# Reading an antibody interface on a TFIID subunit 1-like protein

The surface this antibody covers is a patchwork of helices and loops, where exposed backbone and charged side chains lie beside prolines, leucines and tyrosines. It belongs to transcription initiation factor TFIID subunit 1-like, from Euteleostomi, and the sequence may represent just one domain. Nothing here has been tested at the bench: the structures and all effects on binding come from computation.

Target sequence: MVTLSSVLESIINDMRDLPNTYPFHTPVNGKVVKDYYKIITRPMDLQTLRENVRKRMYPSREEFRESVELVYKNSATYNGAKHPLTLVSQAMLNLCDEKLKEVDVYLLLGLHILAKRLKGC

Starting antibody Fv: VH: QVQLVQSGAEVKKPGSSVKVSCKASGYTFTEYGIHWVRQAPGQGLEWMGWINPQIGRAQYNEKFKGRVTITADKSTSTAYMELSSLRSEDTAVYYCARLHGMILYWGQGTTVTVSS VL: DIQMTQSPSSLSASVGDRVTITCKASQNIYGLYAWYQQKPGKAPKSLISSLFGLQSGVPSRFSGSGSGTDFTLTISSLQPEDFATYFCQQLGNNSYTFGQGTKVEIK

The two are predicted to dock like this:
């Protein structure tokens, strides 16, 4: 049986493995990028995202998606909507959306299989 | 369609300042960074810095730290680069360029001549 | 500061030749690079970027590849309009530095 947390961690791995994502792997170092936390009030990165999944902080796929979207929105705010890093983060969000649709299909297929077994099919 | 129109050529004395304007049209000004790049006669391209026009945040090449100021006016869709304490080696063509992802759309260039 | 080292600094070639220009970054640029063509008296023109590939209107004889710190521009069959100076640029390491350029001249 596949748990929500295991699916969400798999999606984080898939996003991390996209090209050029290293800048989003860990929290921005405020000592190096000194104005970052003056501008970005809801920071997010892939390491924090994974820690939150492991702490069960995402009861739904929608709440998880909202945190992934922060990675994109923060880059758009800090770097600009059409900046190279913003386009990389958009690719991560697009992959997340694609994978979350696959989860929906998988969950629906699992419910269909369970329903057939309950009917003695 | 995308156009970046820069101010005209300038002749300056050493120790003075120059401010080059870059008027943008044909796109949403605040969504794209504006970069400043110069090219001295017979030399390569030298990145000077850029600005995020939405928030007014600029980043500079350390070579020019303290001498360059890059600003943007959202109401006129115009970016500016000011270089102070001019030296003869600052003689160059100064370009503004819009960055879309990784593609630069260049202005026509502004020749700045620093002579004593 | 990241340095972008282009090689060669110039080359002579004939129409139809295969031309390869290499750019090396002093640090990881996370695969975020671009190539530009510049003809005398004109602003540079974007050719290729790692995110977008060939710029619209750029002939398919131009190609780019690379990984880590090493990136190449290849012109598979040089044409008369390709005699120009070519620049690489990195966009992935908190700056936007250019290589020093490669002048491609007619032999």
């Amino acid at each position: 049986m596949v748990t929500l947390s295991s699916v969400l961690e798999s999606i984080i791995n898939d996003m991390r493995d996209l090209p050029n994502t290293y800048p989003f792997h860990t929290p921005v170092n405020g000592k190096v990028v000194k104005d970052y936390y003056k501008i970005i009030t809801r920071p997010m990165d892939l390491q924090t995202l994974r820690e939150n999944v492991r702490k069960r902080m995402y009861p739904s796929r929608e709440e998880f998606r909202e945190s992934v979207e922060l990675v994109y929105k923060n880059s758009a705010t800090y770097n600009g909507a059409k900046h190279p890093l913003t386009l990389v983060s958009q690719a991560m969000l697009n992959l997340c959306d694609e994978k979350l649709k696959e989860v929906d299909v998988y969950l629906l297929l699992g419910l269909h299989i369970l329903a057939k077994r309950l009917k003695g099919c | 369609q995308v156009q970046l129109v820069q101010s005209g050529a300038e002749v300056k004395k050493p120790g003075s300042s120059v401010k080059v304007s870059c008027k943008a049209s044909g796109y949403t000004f605040t969504e794209y960074g504006i970069h400043w790049v110069r090219q001295a006669p017979g030399q390569g391209l030298e990145w000077m810095g850029w600005i995020n026009p939405q928030i007014g945040r600029a980043q500079y090449n350390e070579k020019f730290k303290g001498r360059v100021t890059i600003t943007a006016d959202k109401s006129t869709s115009t970016a500016y680069m000011e270089l102070s304490s001019l030296r003869s080696e600052d003689t160059a063509v100064y370009y503004c360029a819009r960055l879309h992802g990784m593609i630069l759309y260049w202005g026509q260039g502004t020749t700045v001549t620093v002579s004593s | 500061d990241i340095q972008m080292t282009q090689s060669p600094s110039s080359l002579s070639a004939s129409v139809g030749d295969r031309v390869t220009i290499t750019c090396k970054a002093s640090q990881n640029i996370y695969g975020l690079y671009a190539w530009y063509q510049q003809k005398p008296g004109k602003a540079p023109k974007s050719l290729i970027s790692s995110l977008f590939g060939l710029q619209s209107g750029v002939p398919s004889r131009f190609s780019g590849s690379g990984s880590g710190t090493d990136f190449t521009l290849t012109i598979s069959s040089l044409q008369p309009e390709d005699f120009a100076t070519y620049f690489c640029q990195q966009l992935g390491n908190n700056s936007y530095t250019f290589g020093q350029g490669t002048k491609v001249e007619i032999k």

Binder residues carry HC for the heavy chain or LC for the light chain, and residues without either prefix are the target's. Numbering runs sequentially along each chain and follows no antibody scheme. Each mutant is built from and compared with the current lead, which at first is the starting design.

## 1. HC H100I + LC N93I

HC His100, in CDR-H3, rests against the target's Lys82, while LC Asn93, in CDR-L3, has no consistent partner. What happens when both become isoleucine?

The pair is predicted to weaken binding greatly. The mutant cannot be placed reliably on the target, so there are no new contacts to read. A branched aliphatic group may be a poor substitute for the ring beside Lys82, but either mutation could be responsible.

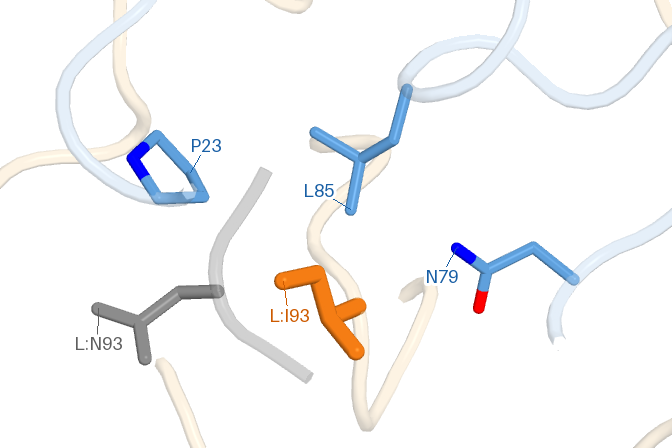
LC N93I is laid onto the starting pose near Pro23, Asn79 and Leu85, with the old side chain gray, the new one orange and target residues blue. In every panel, a dashed line is a polar contact in that particular model; the text counts only contacts that most of the models share.

## 2. HC I55M

In CDR-H2, HC Ile55 lies against the target's Ile39 and Tyr78. How does methionine, also hydrophobic but longer and unbranched, fare here?

Predicted binding falls sharply, and no trustworthy complex emerges. Hydrophobicity alone is apparently not enough. The compact, branched shape of isoleucine may matter to the fit.

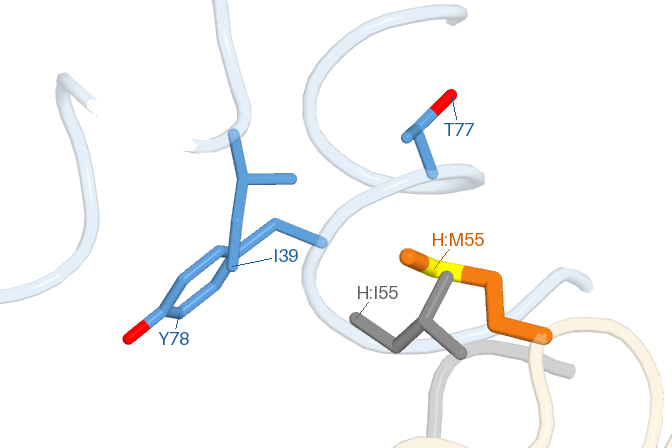
HC I55M is shown with the target's Ile39, Thr77 and Tyr78.

## 3. HC G101K

HC Gly101, in CDR-H3, makes a hydrogen bond from its backbone to that of the target's Lys82. What does a lysine side chain do to this arrangement?

It is predicted to weaken binding severely, and the antibody's position becomes uncertain. Glycine permits close approach and backbone angles that other residues resist, so a large side chain may obstruct the pairing.

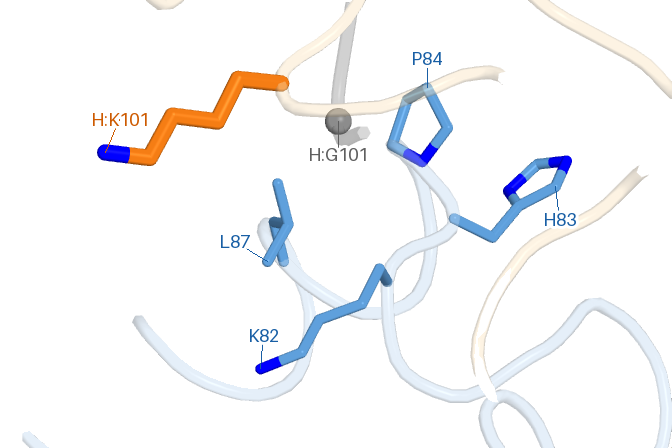
HC G101K is shown with the target's Lys82, His83, Pro84 and Leu87.

## 4. LC L32F

LC Leu32, in CDR-L1, touches only the target's Asn20. What follows if it becomes an aromatic ring?

Phenylalanine is predicted to strengthen binding, and this mutant becomes the current lead. The ring keeps Asn20 and also reaches Pro23, Pro84, Leu85 and Val88. Elsewhere, HC Glu31 gains a backbone hydrogen bond with Ala81. The likely explanation is that a broad, nonpolar ring fills a hydrophobic patch that leucine leaves uncovered.

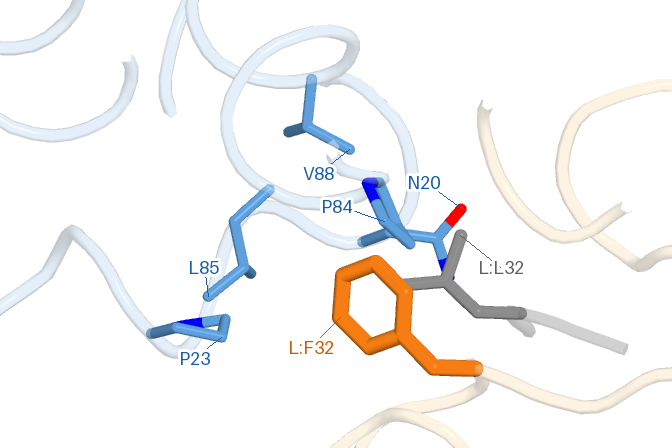
LC L32F is shown with the target's Asn20, Pro23, Pro84, Leu85 and Val88.

## 5. HC I55R

In the current lead, HC Ile55 contacts the target's Ile39. How does a long, positively charged arginine compare?

The model expects much weaker binding and offers no dependable placement. Charge beside Ile39 may be costly, but neutral methionine also fares badly, so losing the shape of isoleucine is the simpler shared explanation.

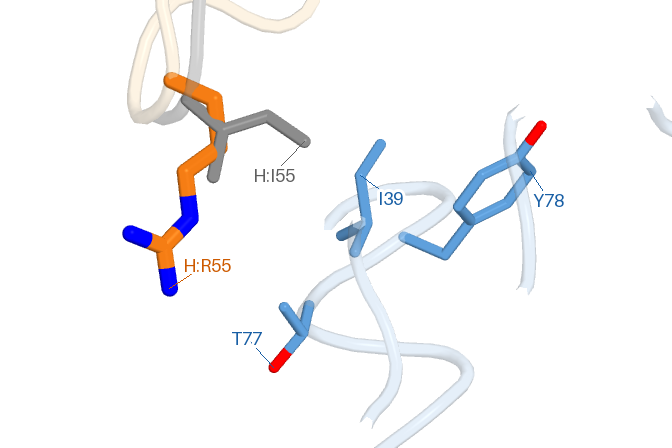
HC I55R is laid onto the current lead's pose beside the target's Ile39, Thr77 and Tyr78.

## 6. LC G31R + LC L51M

LC Gly31 hydrogen-bonds through its backbone to the target's Asn20, and LC Leu51, in CDR-L2, covers Pro84 and Leu87. What do arginine and methionine bring to these sites?

Together they are predicted to weaken binding. LC Met51 keeps both contacts, but LC Arg31 only grazes Asn20. Its neighbors suffer too: LC Tyr30 loses its backbone hydrogen bond to Asn20, and LC Phe32 lets go of Val88. This suggests that replacing glycine disturbs CDR-L1, although neither mutation is tested alone.

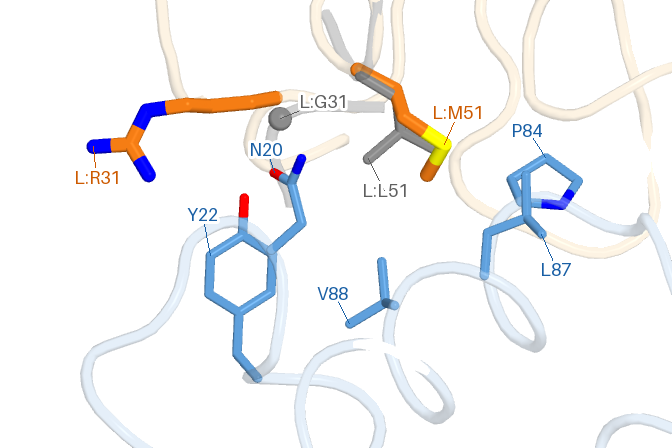
LC G31R + LC L51M is shown with the target's Asn20, Tyr22, Pro84, Leu87 and Val88.

## 7. HC R57Y + LC Y96I

HC Arg57, in CDR-H2, forms a salt bridge with the target's Asp35 and a hydrogen bond with Tyr78, lying against both. LC Tyr96, in CDR-L3, hydrogen-bonds to His83. What comes of exchanging them for tyrosine and isoleucine?

This combination is predicted to strengthen binding, and both mutations pass into the current lead. HC Tyr57 hydrogen-bonds to Asp35 and the Lys34 backbone while contacting Asp35, Ile39 and Tyr78. LC Ile96 has no lasting target contact. LC Leu91 now meets Pro84, while HC Leu99 leaves Pro84 and LC Phe32 leaves Pro23.

Tyrosine's mix of ring and hydroxyl plausibly suits this partly polar, partly greasy site, and an exposed salt bridge is often worth little. Still, the gain belongs to the pair.

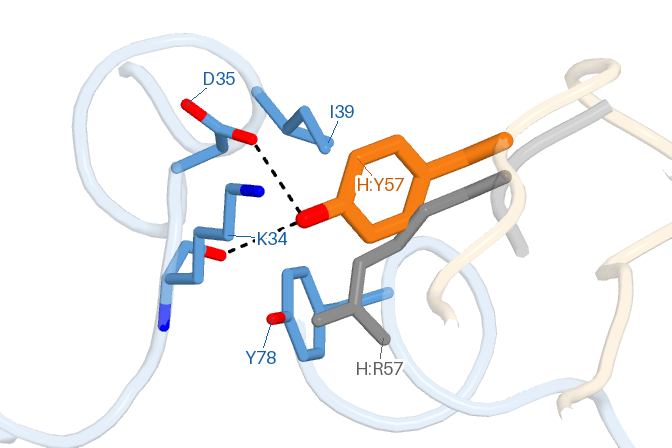
HC R57Y is shown with the target's Lys34, Asp35, Ile39 and Tyr78.

## 8. HC Y32I + LC L91I

HC Tyr32, in CDR-H1, leans on the target's Lys82, and LC Leu91, in CDR-L3, on Pro84. How does isoleucine serve in both places?

The result is a large loss of predicted affinity. HC Ile32 still touches Lys82, but LC Ile91 disengages. HC Glu31 gains a salt bridge to Lys82, HC Leu99 meets His83, and LC Asn93 meets Val33. However, HC Trp50 loses Asn79, and both HC His100 and HC Gly101 lose their hold on Lys82. The new contacts seem unable to make up for a displaced CDR-H3, whichever mutation causes the shift.

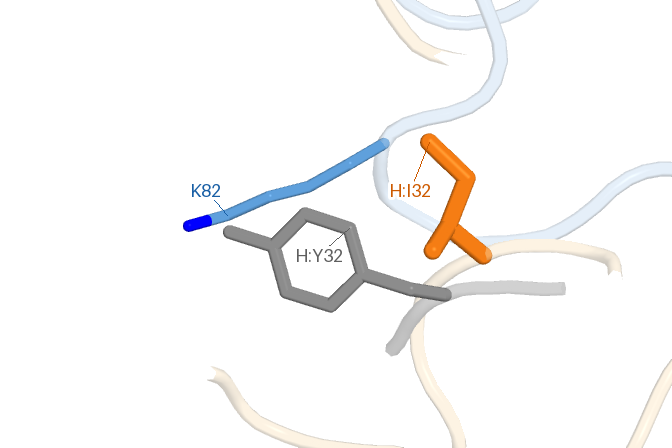
HC Y32I is shown with the target's Lys82.

## 9. LC F32Y

LC Phe32 now sits among the target's Asn20, Pro84, Leu85 and Val88. What difference does a single hydroxyl make?

It is predicted to weaken binding substantially. LC Tyr32 hydrogen-bonds to the Asn20 backbone and touches Asn20, Pro23 and Leu85, but gives up Pro84 and Val88. HC Leu99 regains Pro84, while HC His100 and HC Gly101 lose their Lys82 contacts. The hydroxyl probably draws the ring toward a polar partner, at the expense of hydrophobic packing and the seating of CDR-H3.

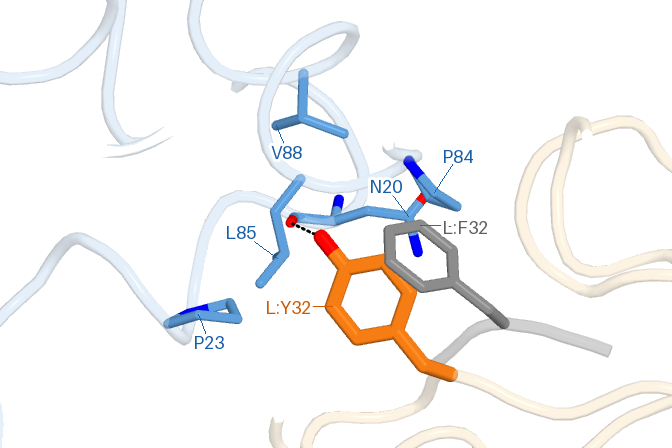
LC F32Y is shown with the target's Asn20, Pro23, Pro84, Leu85 and Val88.

## 10. HC I55V + LC Y30D

HC Ile55 touches the target's Ile39. LC Tyr30, in CDR-L1, covers Pro23 and Leu85 and makes a backbone hydrogen bond to Asn20. What is the effect of two smaller residues, valine and aspartate?

Binding is predicted to be far weaker. HC Val55 loses Ile39 and merely brushes Thr77. LC Asp30 keeps the backbone bond but covers neither Pro23 nor Leu85. Both mutations remove nonpolar contact, so each may contribute.

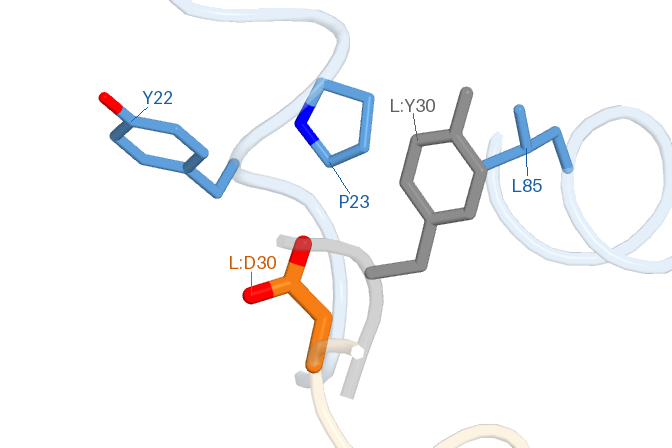
LC Y30D is shown with the target's Tyr22, Pro23 and Leu85.

## 11. HC I55L + HC Y57W

HC Ile55 and HC Tyr57 share the target's Ile39, and the tyrosine also engages Lys34, Asp35 and Tyr78. How does this corner respond to leucine and tryptophan?

Computed binding drops steeply, and the complex can no longer be modelled with confidence. Leucine moves the branch point, while tryptophan adds bulk and lacks the hydroxyl. Either could spoil the fit, and no contacts are available to tell them apart.

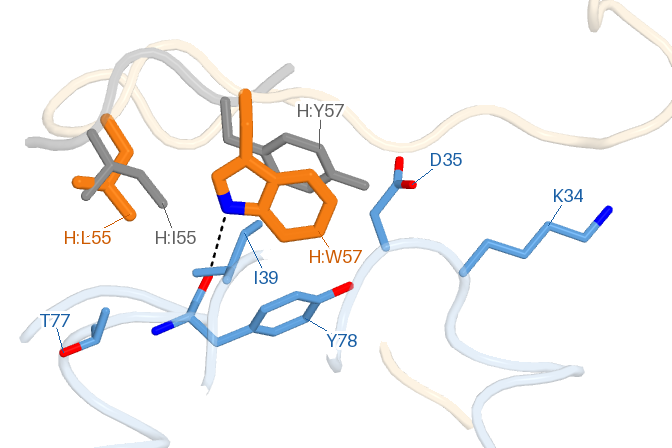
HC I55L + HC Y57W is shown with the target's Lys34, Asp35, Ile39, Thr77 and Tyr78.

## 12. LC Y30V + LC F32Y

LC Tyr30 contacts the target's Asn20, Pro23 and Leu85, and LC Phe32 contacts Asn20, Pro84, Leu85 and Val88. What happens with valine at the first position and tyrosine at the second?

These mutations are predicted to weaken binding markedly. LC Val30 makes only a glancing contact with Tyr22. LC Tyr32 again bonds to the Asn20 backbone and abandons Pro84 and Val88, while HC His100 and HC Gly101 release Lys82. HC Leu99 picks up Pro84, and LC Asn93 picks up Val33. The pattern largely repeats that of LC F32Y alone, so the valine's share is unclear.

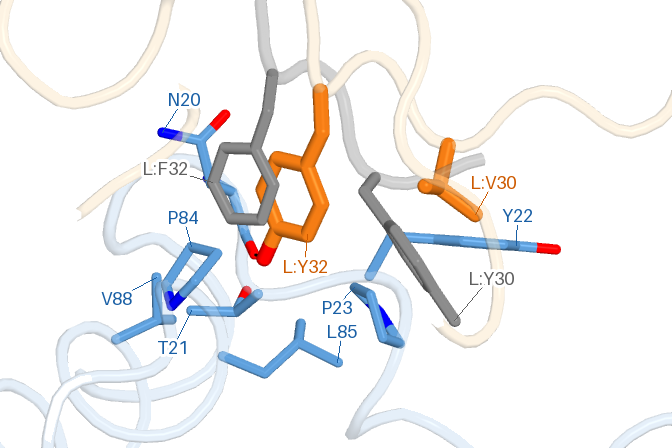
LC Y30V + LC F32Y is shown with the target's Asn20, Tyr22, Pro23, Pro84, Leu85 and Val88.

## 13. HC W50Y + HC G101L

HC Trp50, in CDR-H2, lies against the target's Asn79, and HC Gly101 pairs with the Lys82 backbone. Where do tyrosine and leucine take the design?

Predicted affinity is much lower, with no credible bound arrangement. Like lysine before it, leucine may crowd a position suited to glycine, though the smaller ring at HC 50 could also be at fault.

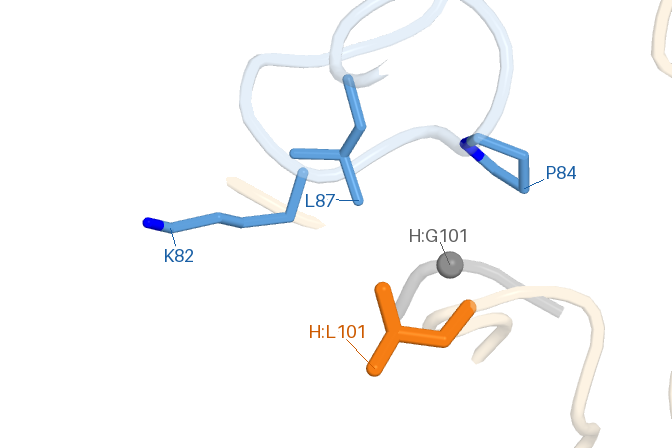
HC G101L is shown with the target's Lys82, Pro84 and Leu87.

## 14. HC Y57N

HC Tyr57 hydrogen-bonds to the target's Lys34 backbone and Asp35, and lies against Asp35, Ile39 and Tyr78. How does asparagine, a smaller hydrogen-bonding residue, compare?

The swap is predicted to weaken binding. HC Asn57 retains only the Ile39 contact, probably because it lacks both the reach and the flat face of tyrosine. This supports a role for HC Tyr57, without settling how much of the earlier gain comes from LC Y96I.

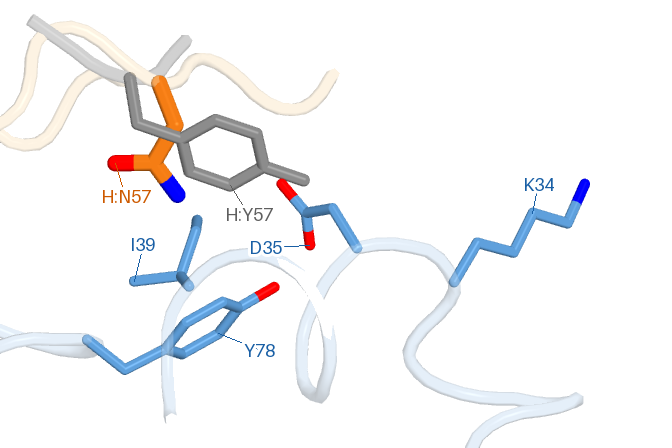
HC Y57N is shown with the target's Lys34, Asp35, Ile39 and Tyr78.

## What this target wants from a binder

The best design carries HC R57Y + LC L32F + LC Y96I. It is predicted to bind far more strongly than the starting design, and its interface is modelled with confidence.

Final sequence: VH: QVQLVQSGAEVKKPGSSVKVSCKASGYTFTEYGIHWVRQAPGQGLEWMGWINPQIGYAQYNEKFKGRVTITADKSTSTAYMELSSLRSEDTAVYYCARLHGMILYWGQGTTVTVSS VL: DIQMTQSPSSLSASVGDRVTITCKASQNIYGFYAWYQQKPGKAPKSLISSLFGLQSGVPSRFSGSGSGTDFTLTISSLQPEDFATYFCQQLGNNSITFGQGTKVEIK

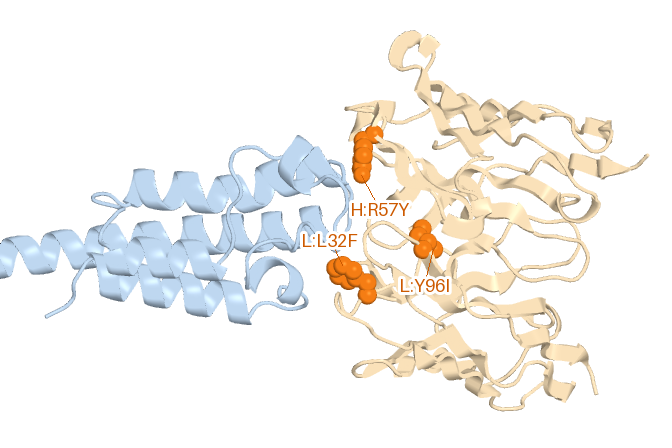
The whole final complex is shown with the target pale blue, the binder pale orange and the side chains that differ from the start as orange spheres.

The predictions favor a nonpolar ring at LC 32, where phenylalanine spans the target's Asn20, Pro84, Leu85 and Val88. Beside it, LC Tyr30 covers Pro23 and Leu85, while LC Leu51, LC Leu91 and HC Met102 surround Pro84 and LC Phe52 meets Leu87.

In CDR-H2, they favor tyrosine at HC 57, combining hydrogen bonds with packing, and isoleucine at HC 55 against Ile39. HC Trp50 and HC Asn52 add contacts along Thr77, Tyr78 and Asn79. The target's Lys82 is held by backbone bonds from HC Glu31 and HC Gly101, with HC Tyr32 and HC His100 alongside.

The predictions argue against a hydroxyl at LC 32, the tested replacements for HC Ile55, and large side chains at HC 101. Replacing LC Gly31 or shrinking LC Tyr30 also looks risky, though that evidence comes only from paired mutations. Above all, they favor keeping hydrophobic coverage and the backbone pairing with Lys82 over gaining an isolated hydrogen bond or salt bridge.